User: The target is the phage tail terminator protein from Enterobacteriaceae.

Target sequence: MNYFYLAPLIRKRLVEKVPELINVYGAAEFSRLETFDPVTPCAFIIYNGDVTPSSMQNTGGVLRLTQSVTQRWLVVICVNYSDPMGLDDEMLTEGGSLLSDVINAVSGWSPDEKGASPLHRSNQNLPPDYGDGLGFFPVIFETQIPRKLGAKYAG

Starting minibinder: HPRIVEVRPLQSRPAPFGFLVVEITTEDGRRASVLFHVEDGRVVIASAEDEDGDTDFDLDAVEAAIAAFLRRLAQ

Predicted starting complex, target first:
């Protein structure tokens, strides 16, 4: 199973539920922003790390074979702005509306009924970022995916 | 997975939110673009992809190579 299998699922969800986004890109396009000119309004879906439990939890001395891993997924809304020295009211209105639509589409959504838990907003926040006539409005989602522990014994 | 023998910057300035991009080279000559950021002193890999779109890299080794590269720059 691909550790990043949620990327295409999140992309599909945004394409279906937030049609105002002209494109939904990934980490490859984001890594090339110096030379890539995105078609706005758009989103970027970027893996943003994971957290494993700091200790194993036992049930009456029986070790469970499965442990949840929390993955963080960054969704970045990207819109044009016309005033590089300040915040454009139109940009904030468009970015804010798209951000609300993304949050509504993804929060509580179960991408994989047998695998990942419903996504929820992370307590981790990033401020907006600006450059080259673009505004970037981030939101981080978290989900738990099952990860087997006690790797199969190789004999 | 072959060892990583070189790490070099691929961009002139950081991407939004502190993301950075480097090129890694394995000892068998594969080159990959790596998108990452640093969180709490740790390298977090967001993607590693060669020019053909192949993502089959040892991400722990990639993380270690980038961390070593960053320590060298801090010297």
């Amino acid at each position: 199973m691909n550790y990043f299998y949620l990327a295409p699922l999140i992309r599909k969800r945004l394409v279906e539920k937030v049609p105002e986004l002209i494109n939904v890109y990934g980490a490859a396009e984001f890594s090339r922003l110096e030379t890539f000119d995105p078609v706005t309004p758009c989103a970027f879906i970027i893996y943003n790390g994971d957290v494993t439990p700091s200790s194993m939890q036992n049930t009456g001395g029986v070790l469970r074979l499965t442990q949840s891993v929390t993955q963080r997924w960054l969704v970045v809304i990207c819109v044009n702005y016309s005033d590089p020295m300040g915040l454009d009211d139109e940009m904030l209105t468009e970015g804010g509306s798209l951000l609300s639509d993304v949050i509504n589409a993804v929060s509580g959504w179960s991408p994989d009924e047998k695998g990942a838990s419903p996504l929820h907003r992370s307590n981790q926040n990033l401020p907006p970022d600006y450059g080259d006539g673009l505004g970037f409005f981030p939101v981080i989602f978290e989900t738990q995916i099952p990860r087997k522990l006690g790797a199969k014994y190789a004999g | 997975h072959p060892r990583i023998v070189e790490v070099r910057p691929l961009q002139s300035r950081p991407a939004p939110f502190g993301f950075l991009v480097v090129e890694i080279t394995t000892e068998d000559g594969r080159r990959a673009s790596v998108l990452f950021h640093v969180e709490d002193g740790r390298v977090v890999i967001a993607s590693a992809e060669d020019e053909d779109g192949d993502t089959d890299f040892d991400l722990d080794a990639v993380e270690a190579a980038i961390a070593a590269f960053l320590r060298r720059l801090a010297q």

All structures and binding changes here are computed predictions, not observations.

Does E49Q reduce the binder's predicted hold on the target?

Expert: No, the modelled hold becomes firmer. On the binder's fourth strand, Glu49 only grazes the target's Ala28, and so does Gln49. The contacts don't explain the gain, though removing a negative charge may help. This mutant becomes the baseline.

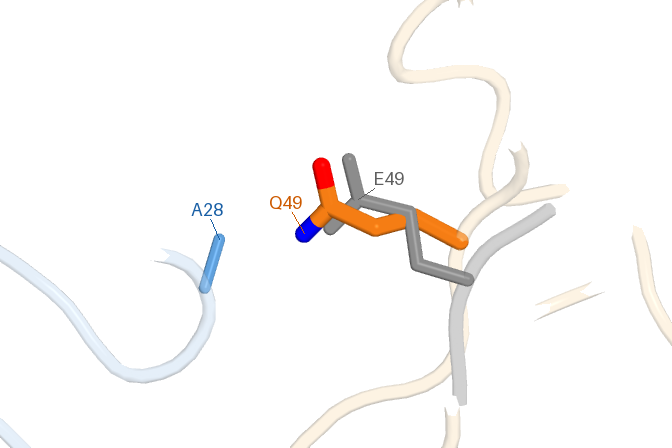
E49Q beside the target's Ala28, with the old side chain gray, the new one orange and target residues blue. Throughout, dashed lines are the polar contacts of just the one model drawn; some don't hold up in repeat predictions, and the text doesn't count them.

User: Does S12R/F57L weaken the modelled interaction?

Expert: Yes, it is predicted to weaken. The binder's loop residue Ser12 hydrogen-bonds to the target's Glu34 through both backbone and side chain. Arg12 keeps only the backbone bond, despite its complementary charge. That may be the cost, but F57L could contribute, even though neither residue at that loop position steadily touches the target.

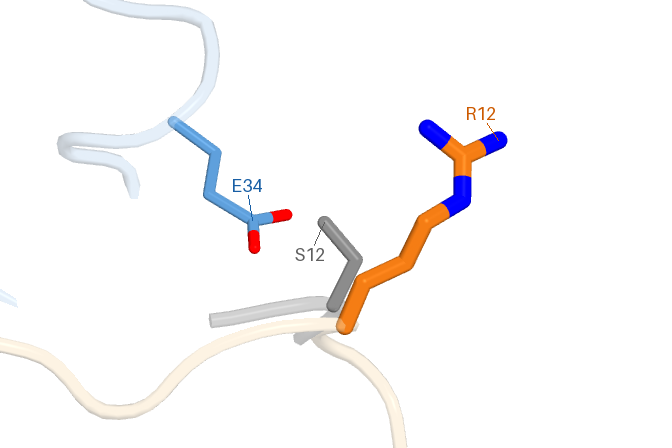
S12R with the target's Glu34.

User: Would H37F/S47N be a stronger or a weaker candidate?

Expert: Stronger, the prediction suggests. On the binder's third strand, His37 hydrogen-bonds to the target's Asn48, whereas Phe37 rests its nonpolar ring against it. On the fourth strand, Asn47 settles against the target's Ala27, which Ser47 only brushed. Closer packing may outweigh the lost bond, but neither change is tested alone. Both join the baseline.

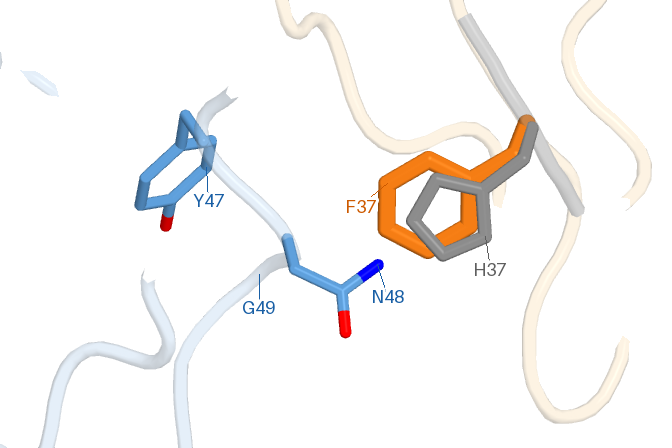
H37F with the target's Tyr47, Asn48 and Gly49.

User: Is the S33D mutant expected to bind more tightly than the baseline?

Expert: No, about as tightly, by the prediction. Neither Ser33 nor Asp33, on the binder's third strand, makes lasting contact with the target, so the added charge seems to have little to act on. The baseline keeps serine.

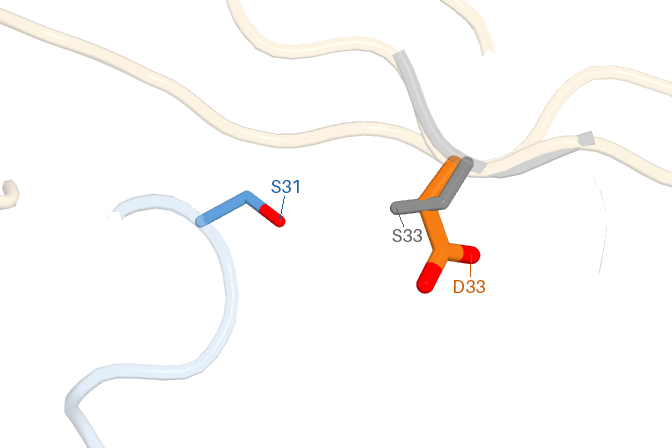
S33D near the target's Ser31.

User: Does P16I improve the computed affinity?

Expert: No, predicted affinity drops. The binder's loop residue Pro16 nestles against the target's Phe30, Leu33, Asp129 and Phe136, while Ile16 reaches only Phe30. Proline's compact ring, which also restrains the backbone, probably fits this largely hydrophobic patch better. Elsewhere, the salt bridge from the binder's Glu63 to the target's Lys152 disappears.

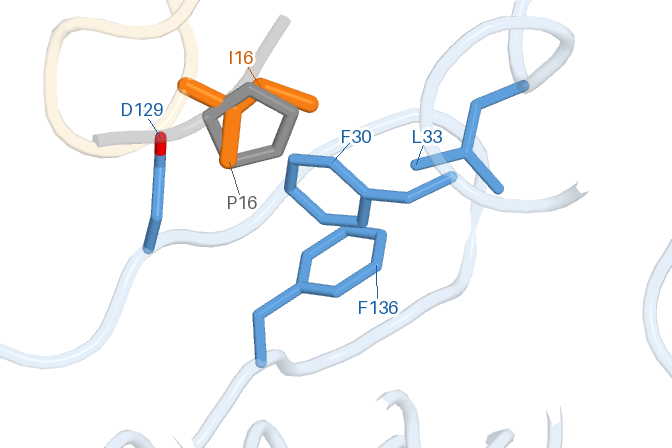
P16I among the target's Phe30, Leu33, Asp129 and Phe136.

User: Would E39N/Q49K count as affinity-maturing?

Expert: No, it sharply erodes predicted affinity. Glu39, on the binder's third strand, forms a salt bridge with the target's Arg72, which the shorter, neutral Asn39 cannot replace. Lys49 also gives up the faint touch on the target's Ala28. The lost charge pair is a plausible cause, though the new lysine may share responsibility.

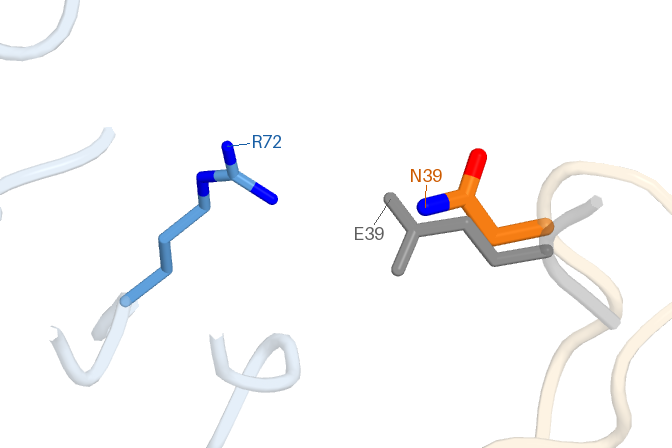
E39N with the target's Arg72.

User: Does E39D/A46E loosen the modelled hold?

Expert: Yes, the predicted hold is greatly reduced, and the binder's placement becomes too uncertain to read new contacts. Aspartate keeps Glu39's charge but may fall short of the target's Arg72. The binder's Ala46, on the fourth strand, sits close to the target's Ala27, Ile46 and Tyr47, where a long, charged glutamate might not fit. Either change could be responsible.

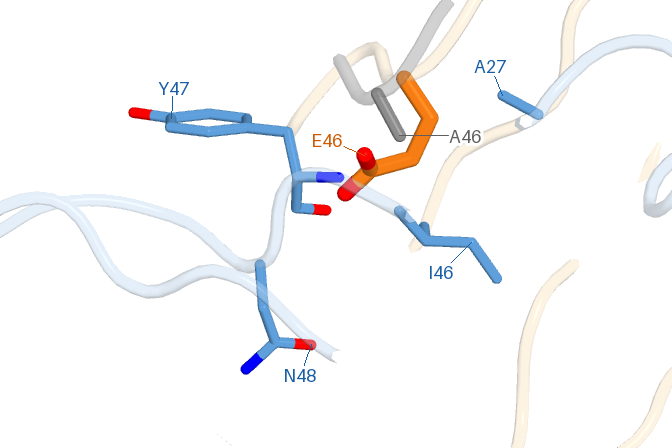
A46E with the target's Ala27, Ile46, Tyr47 and Asn48.

User: Does A46K/Q49R weaken the predicted interaction?

Expert: Yes, it weakens greatly in the model. The binder's Lys46 hydrogen-bonds to the target's Asn48, Arg49 leans on the target's Ala28, and the binder's loop gains some contacts. However, the binder's Phe37 loses Asn48, and its Leu35 loses the target's Ala27 and Ser31. The long, positive side chains may make their own contacts at the expense of their neighbours' packing.

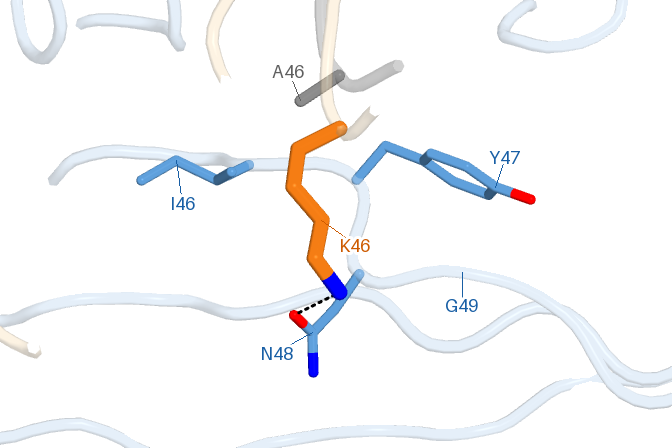
A46K with the target's Ile46, Tyr47, Asn48 and Gly49.

User: Would P16V make a stronger or a weaker candidate?

Expert: Weaker, according to the model. Like isoleucine, valine at binder position 16 keeps the target's Phe30 but loses Leu33, Asp129 and Phe136. Extra packing between the binder's Arg13 and the target's Glu34 doesn't compensate. Both branched replacements lose the same partners, suggesting that proline's shape matters beyond its hydrophobicity.

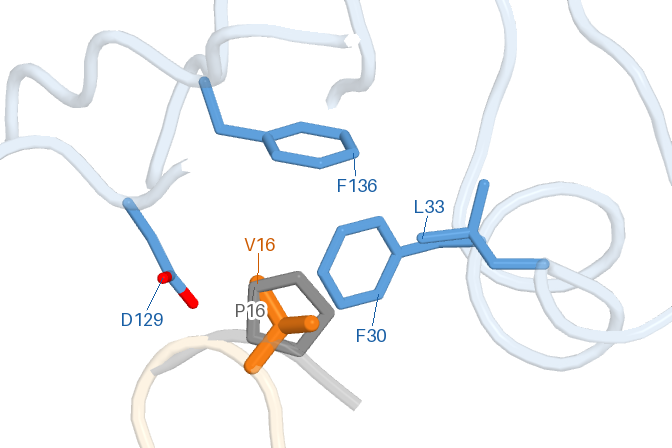
P16V among the target's Phe30, Leu33, Asp129 and Phe136.

User: Is V21A/A46S predicted to bind more tightly than the baseline?

Expert: Yes, more tightly in the model. The binder's Ser46 lies against the target's Tyr47 and hydrogen-bonds to its backbone, which alanine's methyl group cannot do. On the binder's second strand, Ala21 keeps Val21's contact with the target's Ser31. The binder's Leu10 and Gln11 now meet the target's Arg32, and Gln11 bonds to Ser31's backbone. Small side chains may allow a closer approach, though the credit belongs to the pair. Both enter the baseline.

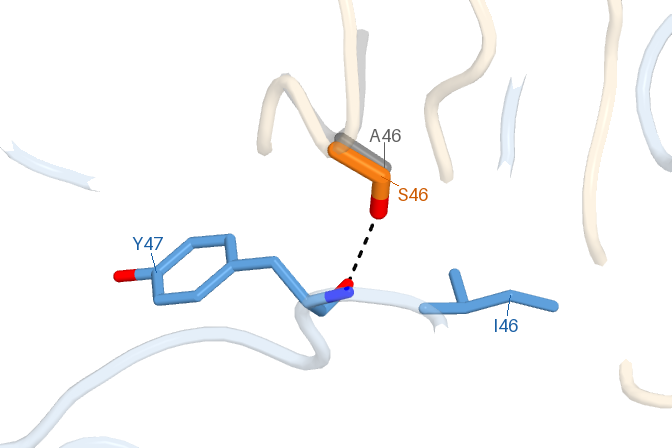
A46S with the target's Ile46 and Tyr47.

User: Does T55Q improve the modelled affinity?

Expert: No, predicted affinity is about steady. In this binder loop, threonine and glutamine alike just skim the target's Asn2. The binder's Arg13 loses a salt bridge to the target's Glu34, and its Ser46 loses packing against Tyr47, with no clear net cost. The baseline stays.

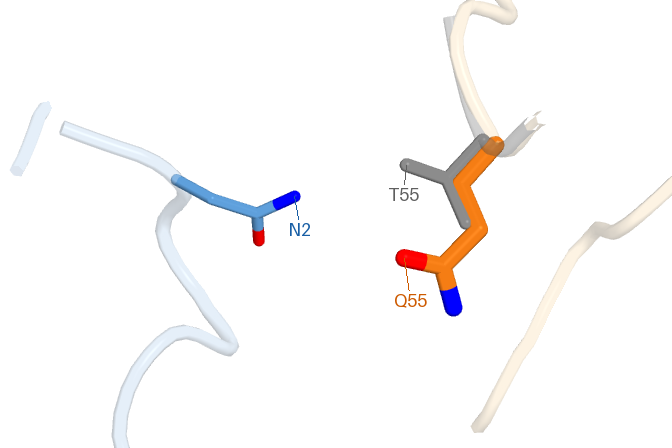
T55Q near the target's Asn2.

User: Would A15I/L59S be considered affinity-maturing?

Expert: No, it erodes computed affinity. In the binder's loop, Ile15 adds the target's Ser31 to Ala15's contact with Phe30. In the binder's helix, Leu59 touches the target's Phe4 and Tyr153, but small, polar Ser59 keeps only Tyr153. The binder's Leu10 and Gln11 also lose their recent contacts with the target's Arg32 and Ser31, despite gains elsewhere. Lost hydrophobic packing, a nudged loop or both could explain the result.

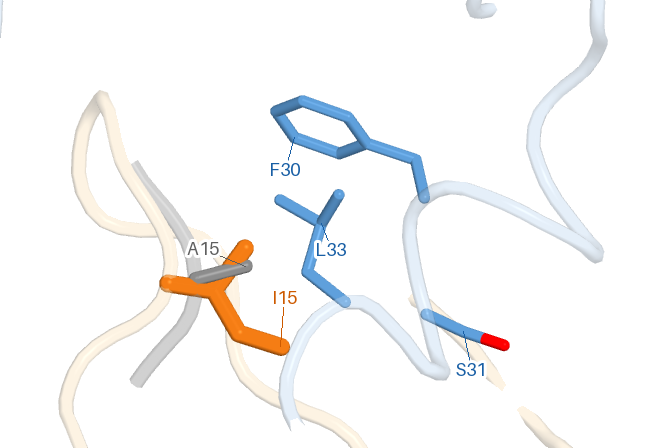
A15I with the target's Phe30, Ser31 and Leu33.

User: Does F37Q/I45R reduce the predicted hold?

Expert: Yes, the modelled hold is much reduced. The binder's Gln37 hardly reaches the target's Asn48, where Phe37 packed. On the fourth strand, Ile45 only brushed the target's Phe4, Tyr47 and Tyr153, whereas Arg45 presses on Asn48 and Gly49. The binder seems to shift, making some new contacts but breaking its Glu39 bridge to Arg72 and its Ser46 bond to Tyr47's backbone.

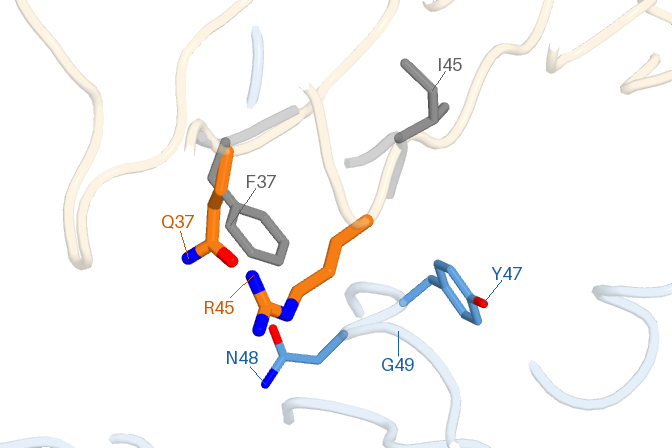
F37Q/I45R with the target's Tyr47, Asn48 and Gly49, the old binder laid onto the new pose.

User: Does F17M/L59I weaken the computed interaction?

Expert: Yes, it is predicted to weaken. The binder's loop residue Phe17 lies against the target's Val76, Leu126, Asp129, Phe136 and Pro138. Met17 gains Phe30 and a backbone bond to Asp129, but loses Leu126 and Phe136, perhaps because a slender chain fills this pocket less well than a ring. The binder's Ile59 also loses the target's Phe4 and Tyr153, so either change may contribute.

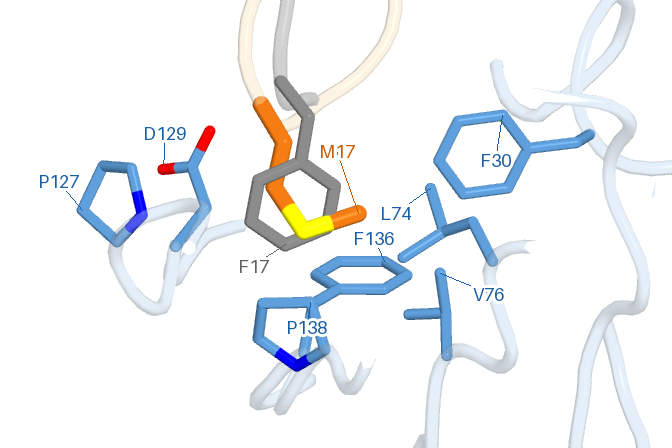
F17M among the target's Phe30, Leu74, Val76, Pro127, Asp129, Phe136 and Pro138.

User: Would E39W/D60N be a stronger or a weaker candidate?

Expert: Weaker, the prediction indicates. The binder's Trp39 gives up the salt bridge to the target's Arg72 and finds no stable partner. In the binder's helix, Asn60 loses Asp60's glancing contact with the target's Lys152 and Tyr153. Each change removes a negative charge near a positive target residue, so both could matter.

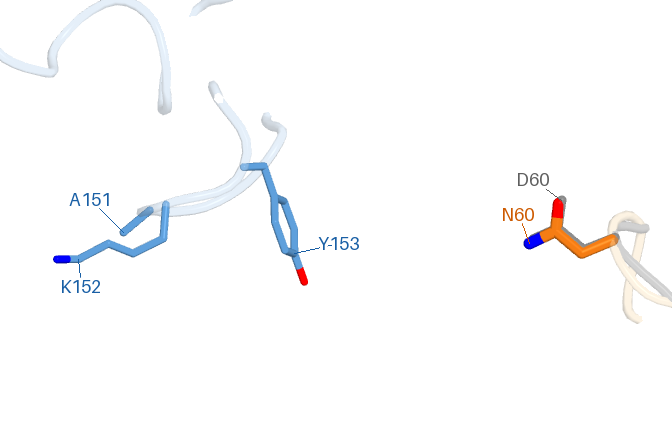
D60N with the target's Ala151, Lys152 and Tyr153.

User: Is the E63Q mutant expected to bind more tightly than the baseline?

Expert: No, roughly as tightly, by the prediction. Glu63, in the binder's helix, forms a salt bridge with the target's Lys152, while Gln63 merely grazes Gly155. The binder's Ile45 gains a backbone hydrogen bond to the target's Tyr153, and its Ser46 loses packing against Tyr47. The bridge seems dispensable, or its loss is offset. The baseline stays.

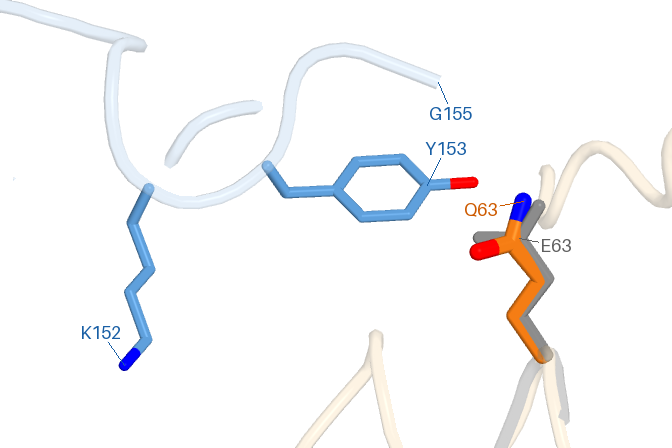
E63Q with the target's Lys152, Tyr153 and Gly155.

User: Which design comes out best, and what does this target want?

Expert: The best carries V21A/H37F/A46S/S47N/E49Q. It is predicted to bind far better than the starting design, with a confidently modelled interface.

Final sequence: HPRIVEVRPLQSRPAPFGFLAVEITTEDGRRASVLFFVEDGRVVISNAQDEDGDTDFDLDAVEAAIAAFLRRLAQ

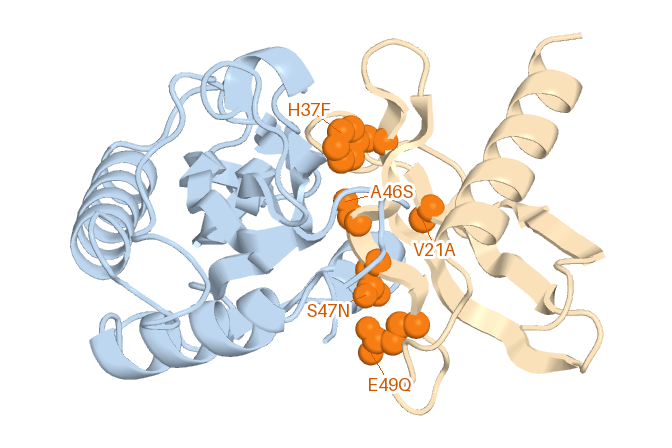
The final complex, with the target pale blue, the binder pale orange and side chains that differ from the start as orange spheres.

The predictions favor a binder that covers the hydrophobic patch around the target's Phe30 and Phe136 with Pro16 and aromatic Phe17, alongside Phe19 and Leu35, which are never varied. They also favor Ser12 for hydrogen bonding to the target's Glu34, Glu39 for reaching Arg72, and Leu59 against Phe4 and Tyr153.

Along the binder's strands, they favor small Ala21, Phe37 against the target's Asn48, Ser46 bonded to Tyr47's backbone, Asn47 against Ala27, and neutral Gln49. Binder positions 33, 55 and 63 tolerate the polar replacements tried.

The predictions argue against branched residues at binder position 16, replacing Glu39, and long, charged side chains at 45, 46 or 49. Most of these preferences rest on paired changes, so the firmest single-position lessons are to keep Pro16 and to choose glutamine over glutamate at 49.